Side-chain changes in a minibinder against a secreted Legionella endonuclease

The binder covers a mostly helical surface of a secreted Legionella endonuclease, where nonpolar patches lie among glutamines, asparagines and a few charged residues. It is a three-helix minibinder of 63 residues, whose second and third helices supply most of the initial contact.

Target sequence: MKRHLIISLLALIMTACAVKDKQYYQAHPEELQKALMGCPNQSPRYVSCSQLKSIALTFNELASQLQANPQKFGNKILELQQQIAQKKEQLKNNPENKQEIQDALQKKQQELTDRLIMVKLFESPAR

Starting binder: MSEFEKKKKEFKKKIKKEYKKQLKKNKGLNKKQKKMLKRIFKAVEKMSDESLEIFLNLMSLLN

Predicted starting complex, target first:
Amino acid sequence: MKRHLIISLLALIMTACAVKDKQYYQAHPEELQKALMGCPNQSPRYVSCSQLKSIALTFNELASQLQANPQKFGNKILELQQQIAQKKEQLKNNPENKQEIQDALQKKQQELTDRLIMVKLFESPAR
Amino acid sequence: MSEFEKKKKEFKKKIKKEYKKQLKKNKGLNKKQKKMLKRIFKAVEKMSDESLEIFLNLMSLLN
Repeated sequence: MKRHLIISLLALIMTACAVKDKQYYQAHPEELQKALMGCPNQSPRYVSCSQLKSIALTFNELASQLQANPQKFGNKILELQQQIAQKKEQLKNNPENKQEIQDALQKKQQELTDRLIMVKLFESPAR
Repeated sequence: MSEFEKKKKEFKKKIKKEYKKQLKKNKGLNKKQKKMLKRIFKAVEKMSDESLEIFLNLMSLLN
């Protein structure tokens, strides 16, 4: 029965979407702005006002860098893309320091994601 | 044309010139890399008042 599959799939989606953590607000600047408007009186369940402010400081710094020096900003994105590709290739060899490389990869992926979000915000503003 | 619009036009011209300079300097870039740089410079050129308002609001909320 297709209805049982649909109900099961919706339950999985709802469970995955229940958490609005630090990573959510890093990816959703308009929601970050809304959440900050509630500080200090109200904060989201999984993110403190201190964490929200830290995320906003990072976005303001990236916006300033992008506006002031597009060349340097773009070169950093290309550098991150190259470093990510290099670390993914290293992991194919099943190295003894695999966890160390995975941790560094995750950090560089986050740095790249933050910068690409900033580019998207400049291209197409959120409502 | 307002003074704001005049400054915006001059900024866009400066951004286009810088993009061309960057392409000459980075002649070893592949097609994907050139497309990314073009996207970056175009994003700065296209920066809308709505995007600026979001960043100004974030700055205000941090103070």

The structures and binding effects reported here, however plausible, are computed predictions, not measurements. Each mutant is made from, and compared with, the working design, the best sequence so far. Changes always refer to the binder.

(1) The change p.Leu58Ile alters a third-helix leucine resting on target Leu32 and Gln33. Predicted binding shows a large gain over the starting design, and the change is kept. Isoleucine retains both partners and adds target Pro29, Ala56 and Phe59, suggesting that branching near the backbone suits this largely nonpolar patch.

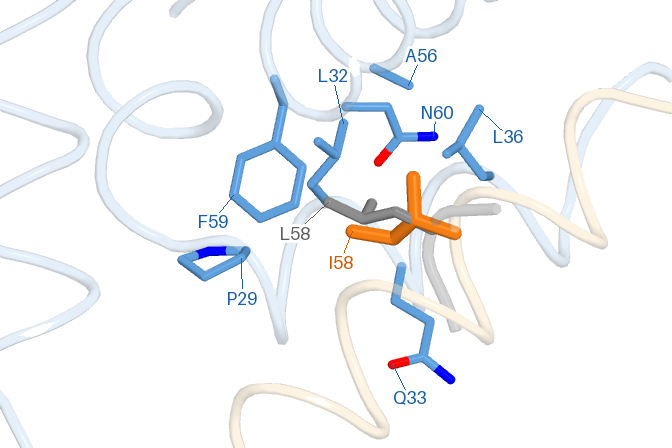
Position 58 in p.Leu58Ile, with the old side chain gray, the new one orange, and target residues including Pro29, Leu32 and Phe59 blue. Each close-up shows one of several predicted models, with close polar atoms joined by dashes; only those that persist from model to model count as bonds in the text.

(2) In p.[Ile15Thr;Arg39Asn;Phe41Leu], the original Ile15 touches target Pro70, Arg39 forms a salt bridge with target Glu123, and Phe41 covers target Pro70 and Gln71. The combination seems to diminish predicted affinity greatly and is discarded. No reliable bound arrangement emerges, so lost charge pairing and nonpolar surface are only possible causes.

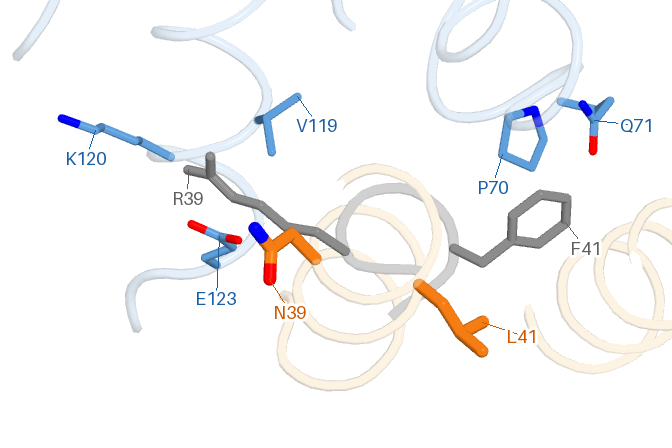
The changes p.Arg39Asn and p.Phe41Leu, laid onto the earlier pose, with target Pro70, Gln71 and Glu123.

(3) The mutant p.[Met36Ile;Val44Pro;Met47Ile;Phe55Val] replaces residues whose target partners include, respectively, Ile77, Pro70, Gln67 and Ala63. Computed affinity turns out lower, and the working design stands. All those contacts disappear, although binder Ile47 gains a backbone hydrogen bond to target Phe122. Reduced packing and a proline within the second helix may both contribute.

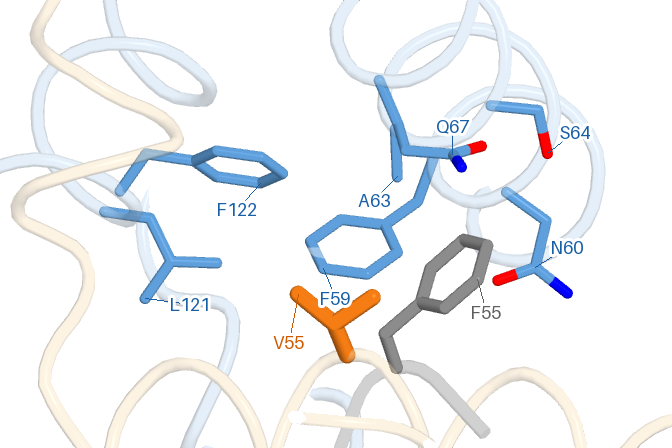
The change p.Phe55Val beside target Phe59, Ala63 and Phe122.

(4) Before p.[Ile40His;Ala43Glu;Ile54Lys;Ile58Val], binder Ile40 meets target Pro70 and Val119, Ala43 grazes target Glu123, and Ile54 and Ile58 share target Pro29. The mutant is predicted to associate far less readily and is dropped. It cannot be placed with confidence; polar groups at packing sites and an acid near target Glu123 are plausible liabilities.

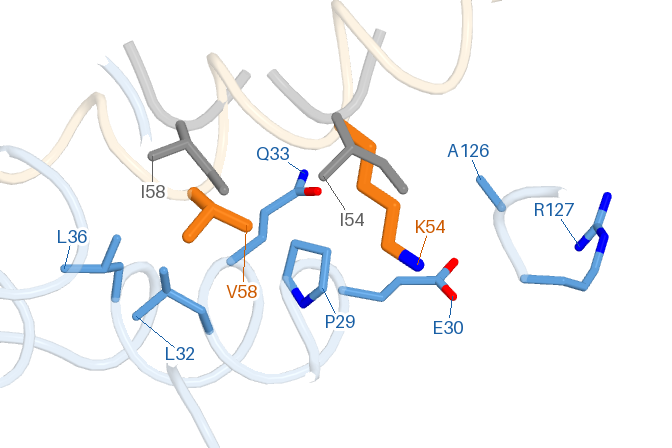
The changes p.Ile58Val and p.Ile54Lys, laid onto the earlier pose, with target Pro29, Glu30 and Leu32.

(5) The set p.[Leu37Pro;Arg39Glu;Lys46Val;Leu52Pro] affects Leu37, on target Gly74 and Leu78, the Arg39 salt bridge, and two residues that only brush target Glu123 and Gln67. Modelled binding drops sharply, and nothing is retained. The bound geometry is uncertain, but prolines could disrupt two helices, and the new glutamate could repel target Glu123.

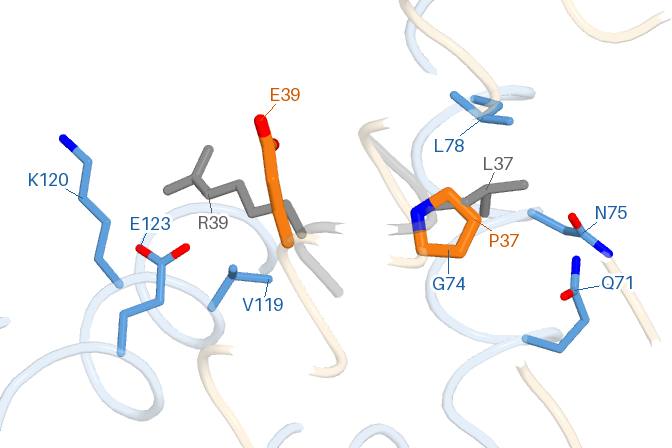
The changes p.Leu37Pro and p.Arg39Glu, laid onto the earlier pose, with target Gly74, Leu78 and Glu123.

(6) In p.[Gln33Met;Arg39Lys;Asn57Leu], the outgoing residues contact target Leu78, Glu123 and Gln33, respectively. The main finding is a much weaker predicted interaction, so the working design stays. No dependable complex is available to explain it. Lysine preserves the charge, so arginine's reach may matter, or the two lost amides may be responsible.

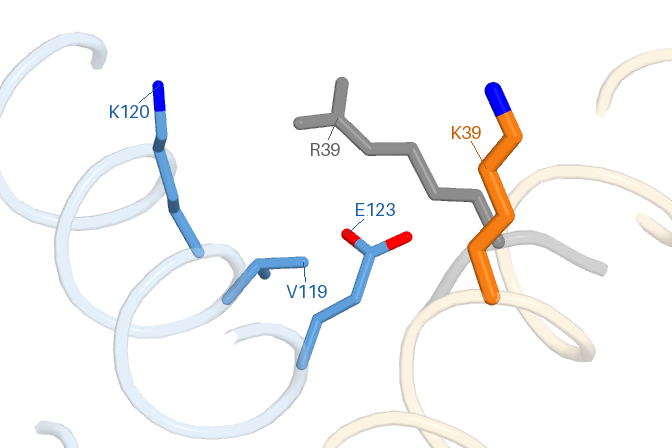
The change p.Arg39Lys with target Val119, Lys120 and Glu123.

(7) The mutant p.[Gln33Glu;Phe41Ala;Ile54Leu;Ile58Leu] alters Gln33 on target Leu78, Phe41 on target Pro70 and Gln71, and both isoleucines beside target Pro29. The computed result is a large loss of binding, and the mutant is set aside. Binder Ala41 makes no lasting contact, while Leu58 gives up target Pro29, Ala56 and Phe59. Reversing the first change probably accounts for part of the loss.

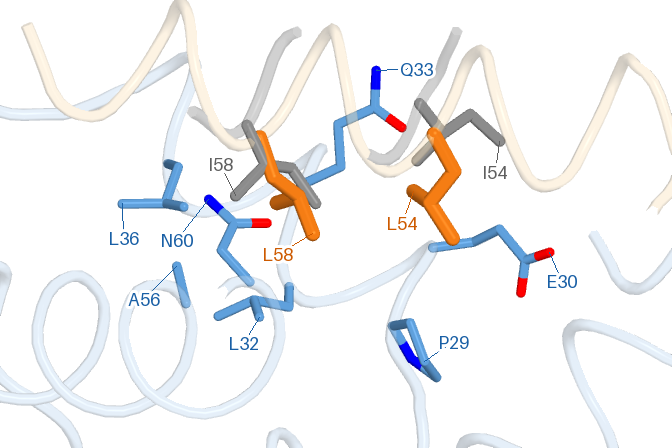
The changes p.Ile58Leu and p.Ile54Leu with target Pro29, Glu30, Leu32 and Gln33.

(8) With p.[Gln22Arg;Leu37Asn;Arg39Phe;Val44Thr], the replaced residues touch target Gln71, Leu78, Glu123 and Leu66, in that order. Predicted affinity appears greatly diminished, and the changes are not kept. The binder has no well-defined placement, though losing the salt bridge and making two nonpolar contacts polar could both be costly.

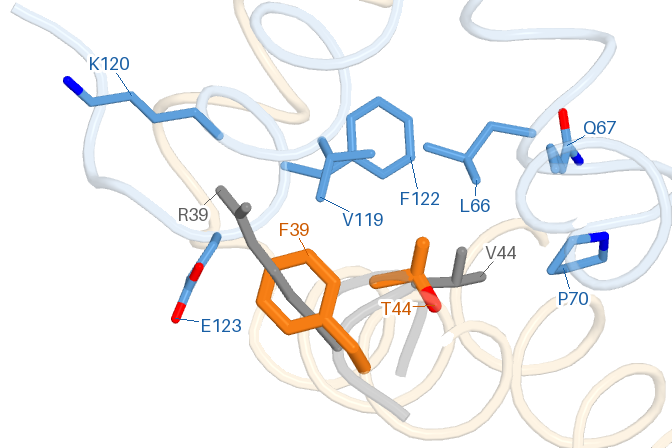
The changes p.Val44Thr and p.Arg39Phe, laid onto the earlier pose, with target Leu66, Phe122 and Glu123.

(9) In p.[Glu18Arg;Glu53Arg;Leu62Thr], neither original glutamate has a steady partner, while Leu62 lies against target Lys53, Ala56 and Leu57. Computed affinity turns out higher, and this becomes the working design. Binder Arg18 hydrogen-bonds to the backbone of target Ala68, Thr62 bonds to target Asn60, and Arg53 scarcely reaches the target. Binder Gln22 also gains hydrogen bonds to target Asn69 and Gln71. These polar contacts may explain the gain, although no change is isolated.

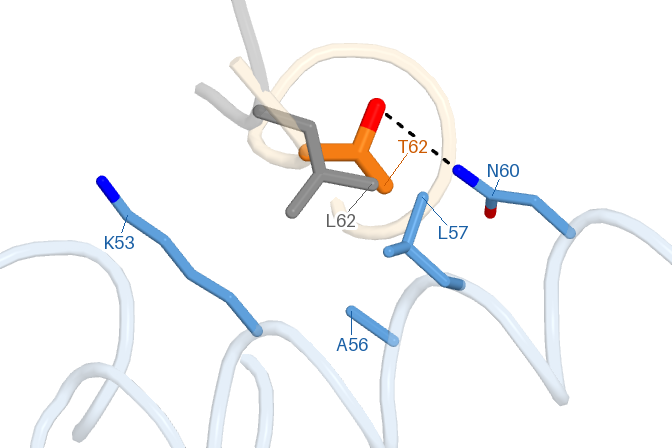
The change p.Leu62Thr with target Lys53, Ala56, Leu57 and Asn60.

(10) Before p.[Ile15Val;Arg39Lys;Glu50Lys;Phe55Asn], binder Ile15 touches target Gln67, Arg39 pairs with target Glu123, Glu50 bonds to the backbone of target Arg127, and Phe55 sits among target Phe59, Ala63, Met118 and Phe122. Predicted binding falls steeply, and the mutant is discarded. Binder Val15 loses contact, Lys39 hardly reaches its partner, and Asn55 keeps only target Phe59. These losses apparently outweigh a new salt bridge from Lys50 to target Glu30.

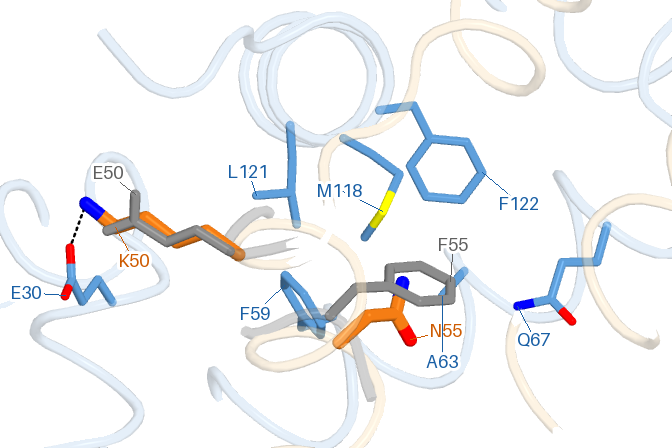
The changes p.Phe55Asn and p.Glu50Lys with target Glu30, Phe59 and Phe122.

(11) The set p.[Leu37Met;Arg39Tyr;Ile58Lys;Asn63Glu] replaces Leu37 on target Pro70 and Gln71, the salt-bridging Arg39, Ile58 in the patch around target Leu32, and the unengaged Asn63. It markedly weakens the modelled interaction and is not adopted. The binder shifts, Lys58 touches only target Asn60, and Tyr39 offers target Glu123 a hydrogen bond in place of the salt bridge. A charge is probably ill suited to the patch that Ile58 fills.

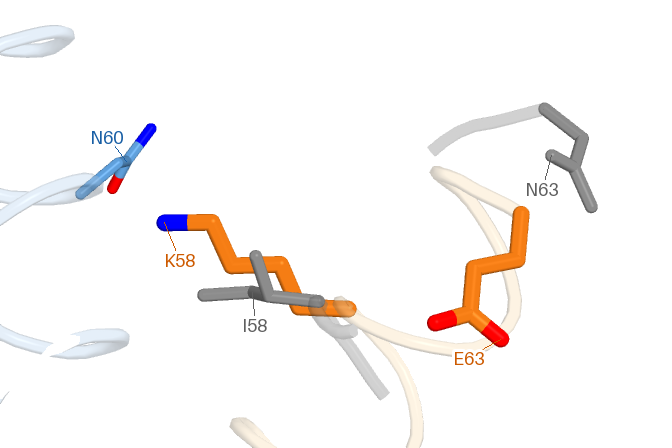
The changes p.Ile58Lys and p.Asn63Glu with target Asn60, the old binder laid onto the new pose.

(12) Alone, p.Ile58Val shortens the side chain touching target Pro29, Leu32, Gln33, Ala56 and Phe59. Predicted binding is roughly at parity with the working design, which keeps isoleucine. Valine loses only target Pro29, supporting the inference that branching near the backbone matters more here than size. The loss in mutant 4 therefore probably stems from its other changes.

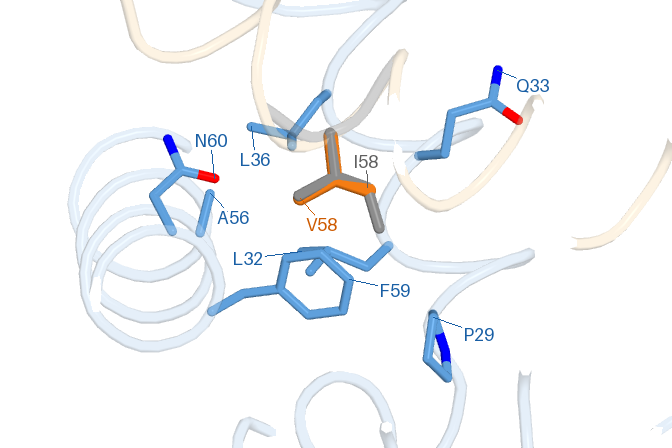
The change p.Ile58Val with target Pro29, Leu32, Ala56 and Phe59.

(13) In p.[Ile15Val;Leu29Met;Phe55Val;Met59Gln], the original residues have target partners including Gln67, Gln71, Phe59 and Asn60, respectively. The combination seems to enhance computed affinity and is carried forward. Each of those contacts survives, Val55 still reaches target Phe122, and binder Phe11 and Lys14 newly meet target Phe122 and Gln67. Smaller side chains may let the first helix settle closer, but both valines also occur in losing mutants, and neither can be credited alone.

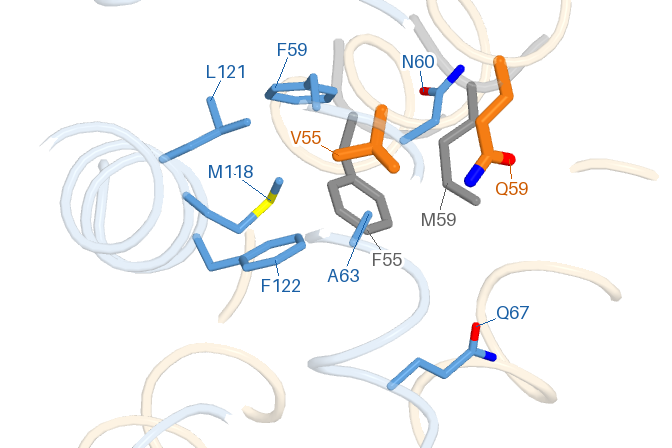
The changes p.Phe55Val and p.Met59Gln with target Phe59, Asn60 and Phe122.

(14) The single change p.Ile54Asp replaces a residue lying on target Pro29, Glu30 and Leu121. This mutant is expected to associate much less readily, so isoleucine stays. Aspartate gains a hydrogen bond to target Gln33 and a salt bridge with target Arg127, but loses target Leu121 and sits near the acidic Glu30. Repulsion, lost packing and the cost of removing water from a carboxylate likely exceed the gains.

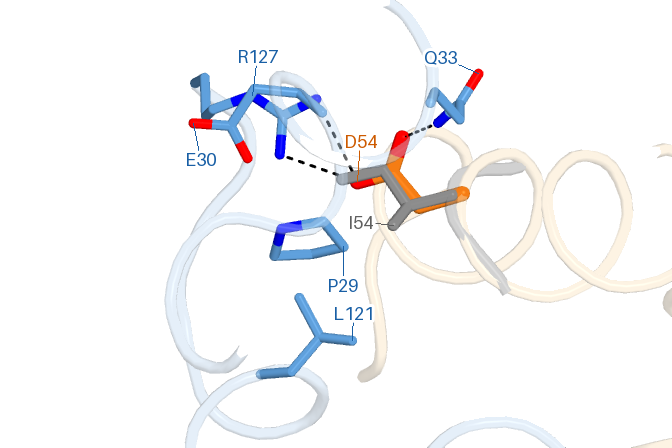
The change p.Ile54Asp with target Pro29, Glu30, Leu121 and Arg127.

(15) Before p.[Gln33Arg;Leu37Tyr;Ile40Leu], binder Gln33 contacts target Asn75 and Leu78, Leu37 contacts target Pro70 and Gln71, and Ile40 contacts target Leu66. Modelled binding drops, and the working design stands. Binder Arg33 and Tyr37 both hydrogen-bond to target Asn75, and Leu40 packs more widely, yet the first helix loses contacts with target Gln67 and Phe122. Gains along one helix may come at another's expense.

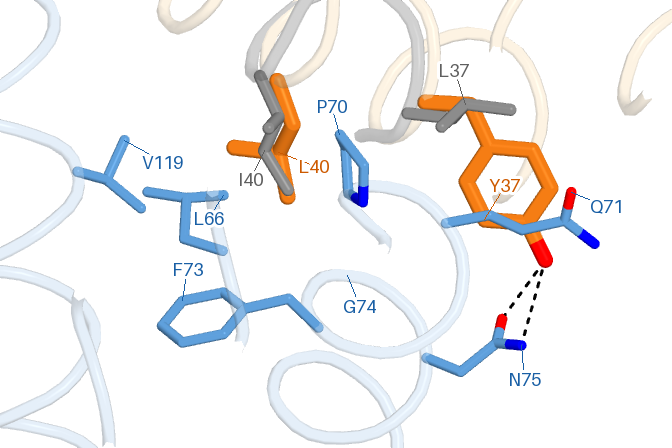
The changes p.Ile40Leu and p.Leu37Tyr with target Leu66, Pro70 and Asn75.

(16) The mutant p.[Lys32Glu;Leu37Met;Arg39Glu] alters Lys32, which skims target Leu78, Leu37 on target Pro70 and Gln71, and Arg39 on target Val119 and Glu123. Chiefly, it weakens the predicted interaction by a wide margin, and it is dropped. The first two positions keep their contacts, whereas binder Glu39 faces the like charge of target Glu123, making this reversal the likeliest cause.

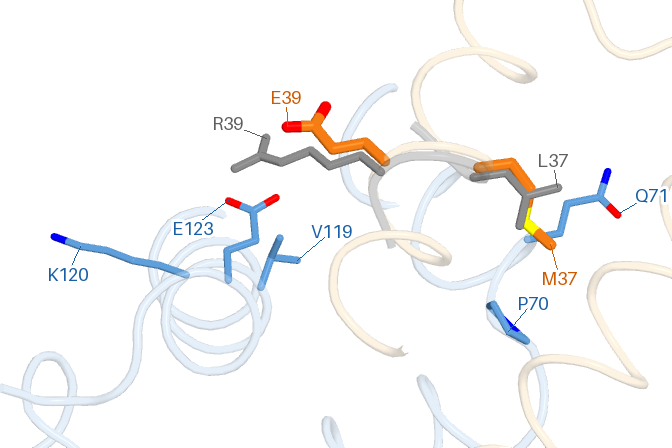
The changes p.Arg39Glu and p.Leu37Met with target Pro70, Gln71 and Glu123.

(17) In p.[Val44Thr;Glu50Asp;Asn57Leu;Gln59Met], the outgoing Val44 grazes target Leu66, Glu50 and Asn57 hydrogen-bond to target Arg127 and Gln33 respectively, and Gln59 touches target Asn60. Computed binding shows a large loss, and the changes are discarded. Both hydrogen bonds vanish, plausibly because aspartate is too short and leucine has no polar side-chain group, although their share of the loss is unresolved.

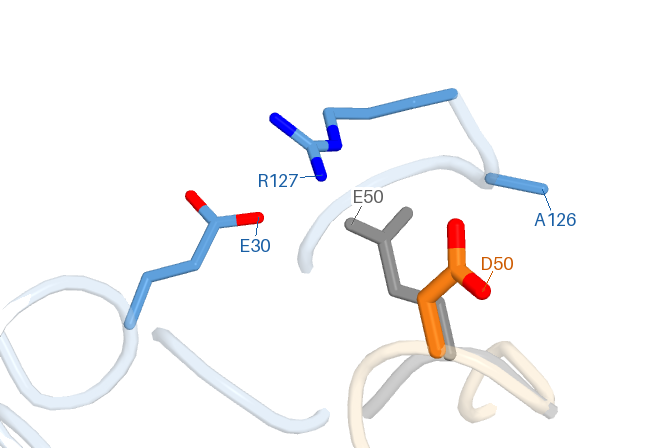
The change p.Glu50Asp with target Glu30, Ala126 and Arg127.

The best design overall is mutant 13, which also carries the changes of mutants 1 and 9. Its interface is confidently modelled, and it is predicted to bind far better than the starting binder.

Final binder: MSEFEKKKKEFKKKVKKRYKKQLKKNKGMNKKQKKMLKRIFKAVEKMSDESLRIVLNIQSLTN

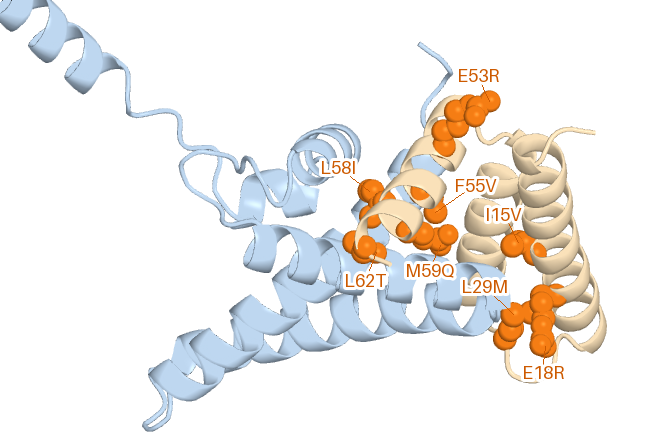
The final complex, with the target pale blue, the binder pale orange, and side chains that differ from the start as orange spheres.

The predictions most clearly favor nonpolar side chains at binder positions 54 and 58, against the target surface around Pro29. Isoleucine suits both, and valine serves about equally at 58, where leucine does much worse. They also favor Arg39 opposite target Glu123: every mutant replacing it fares far worse, although each carries other changes.

With support only from combined changes, the predictions favor hydrogen bonding from binder Arg18, Gln22, Glu50, Asn57 and Thr62, and a nonpolar residue at 55 against target Phe59 and Phe122. They disfavor prolines within the helices, acids at 39 or 54, charge at 58, and new polar contacts gained at the cost of existing packing.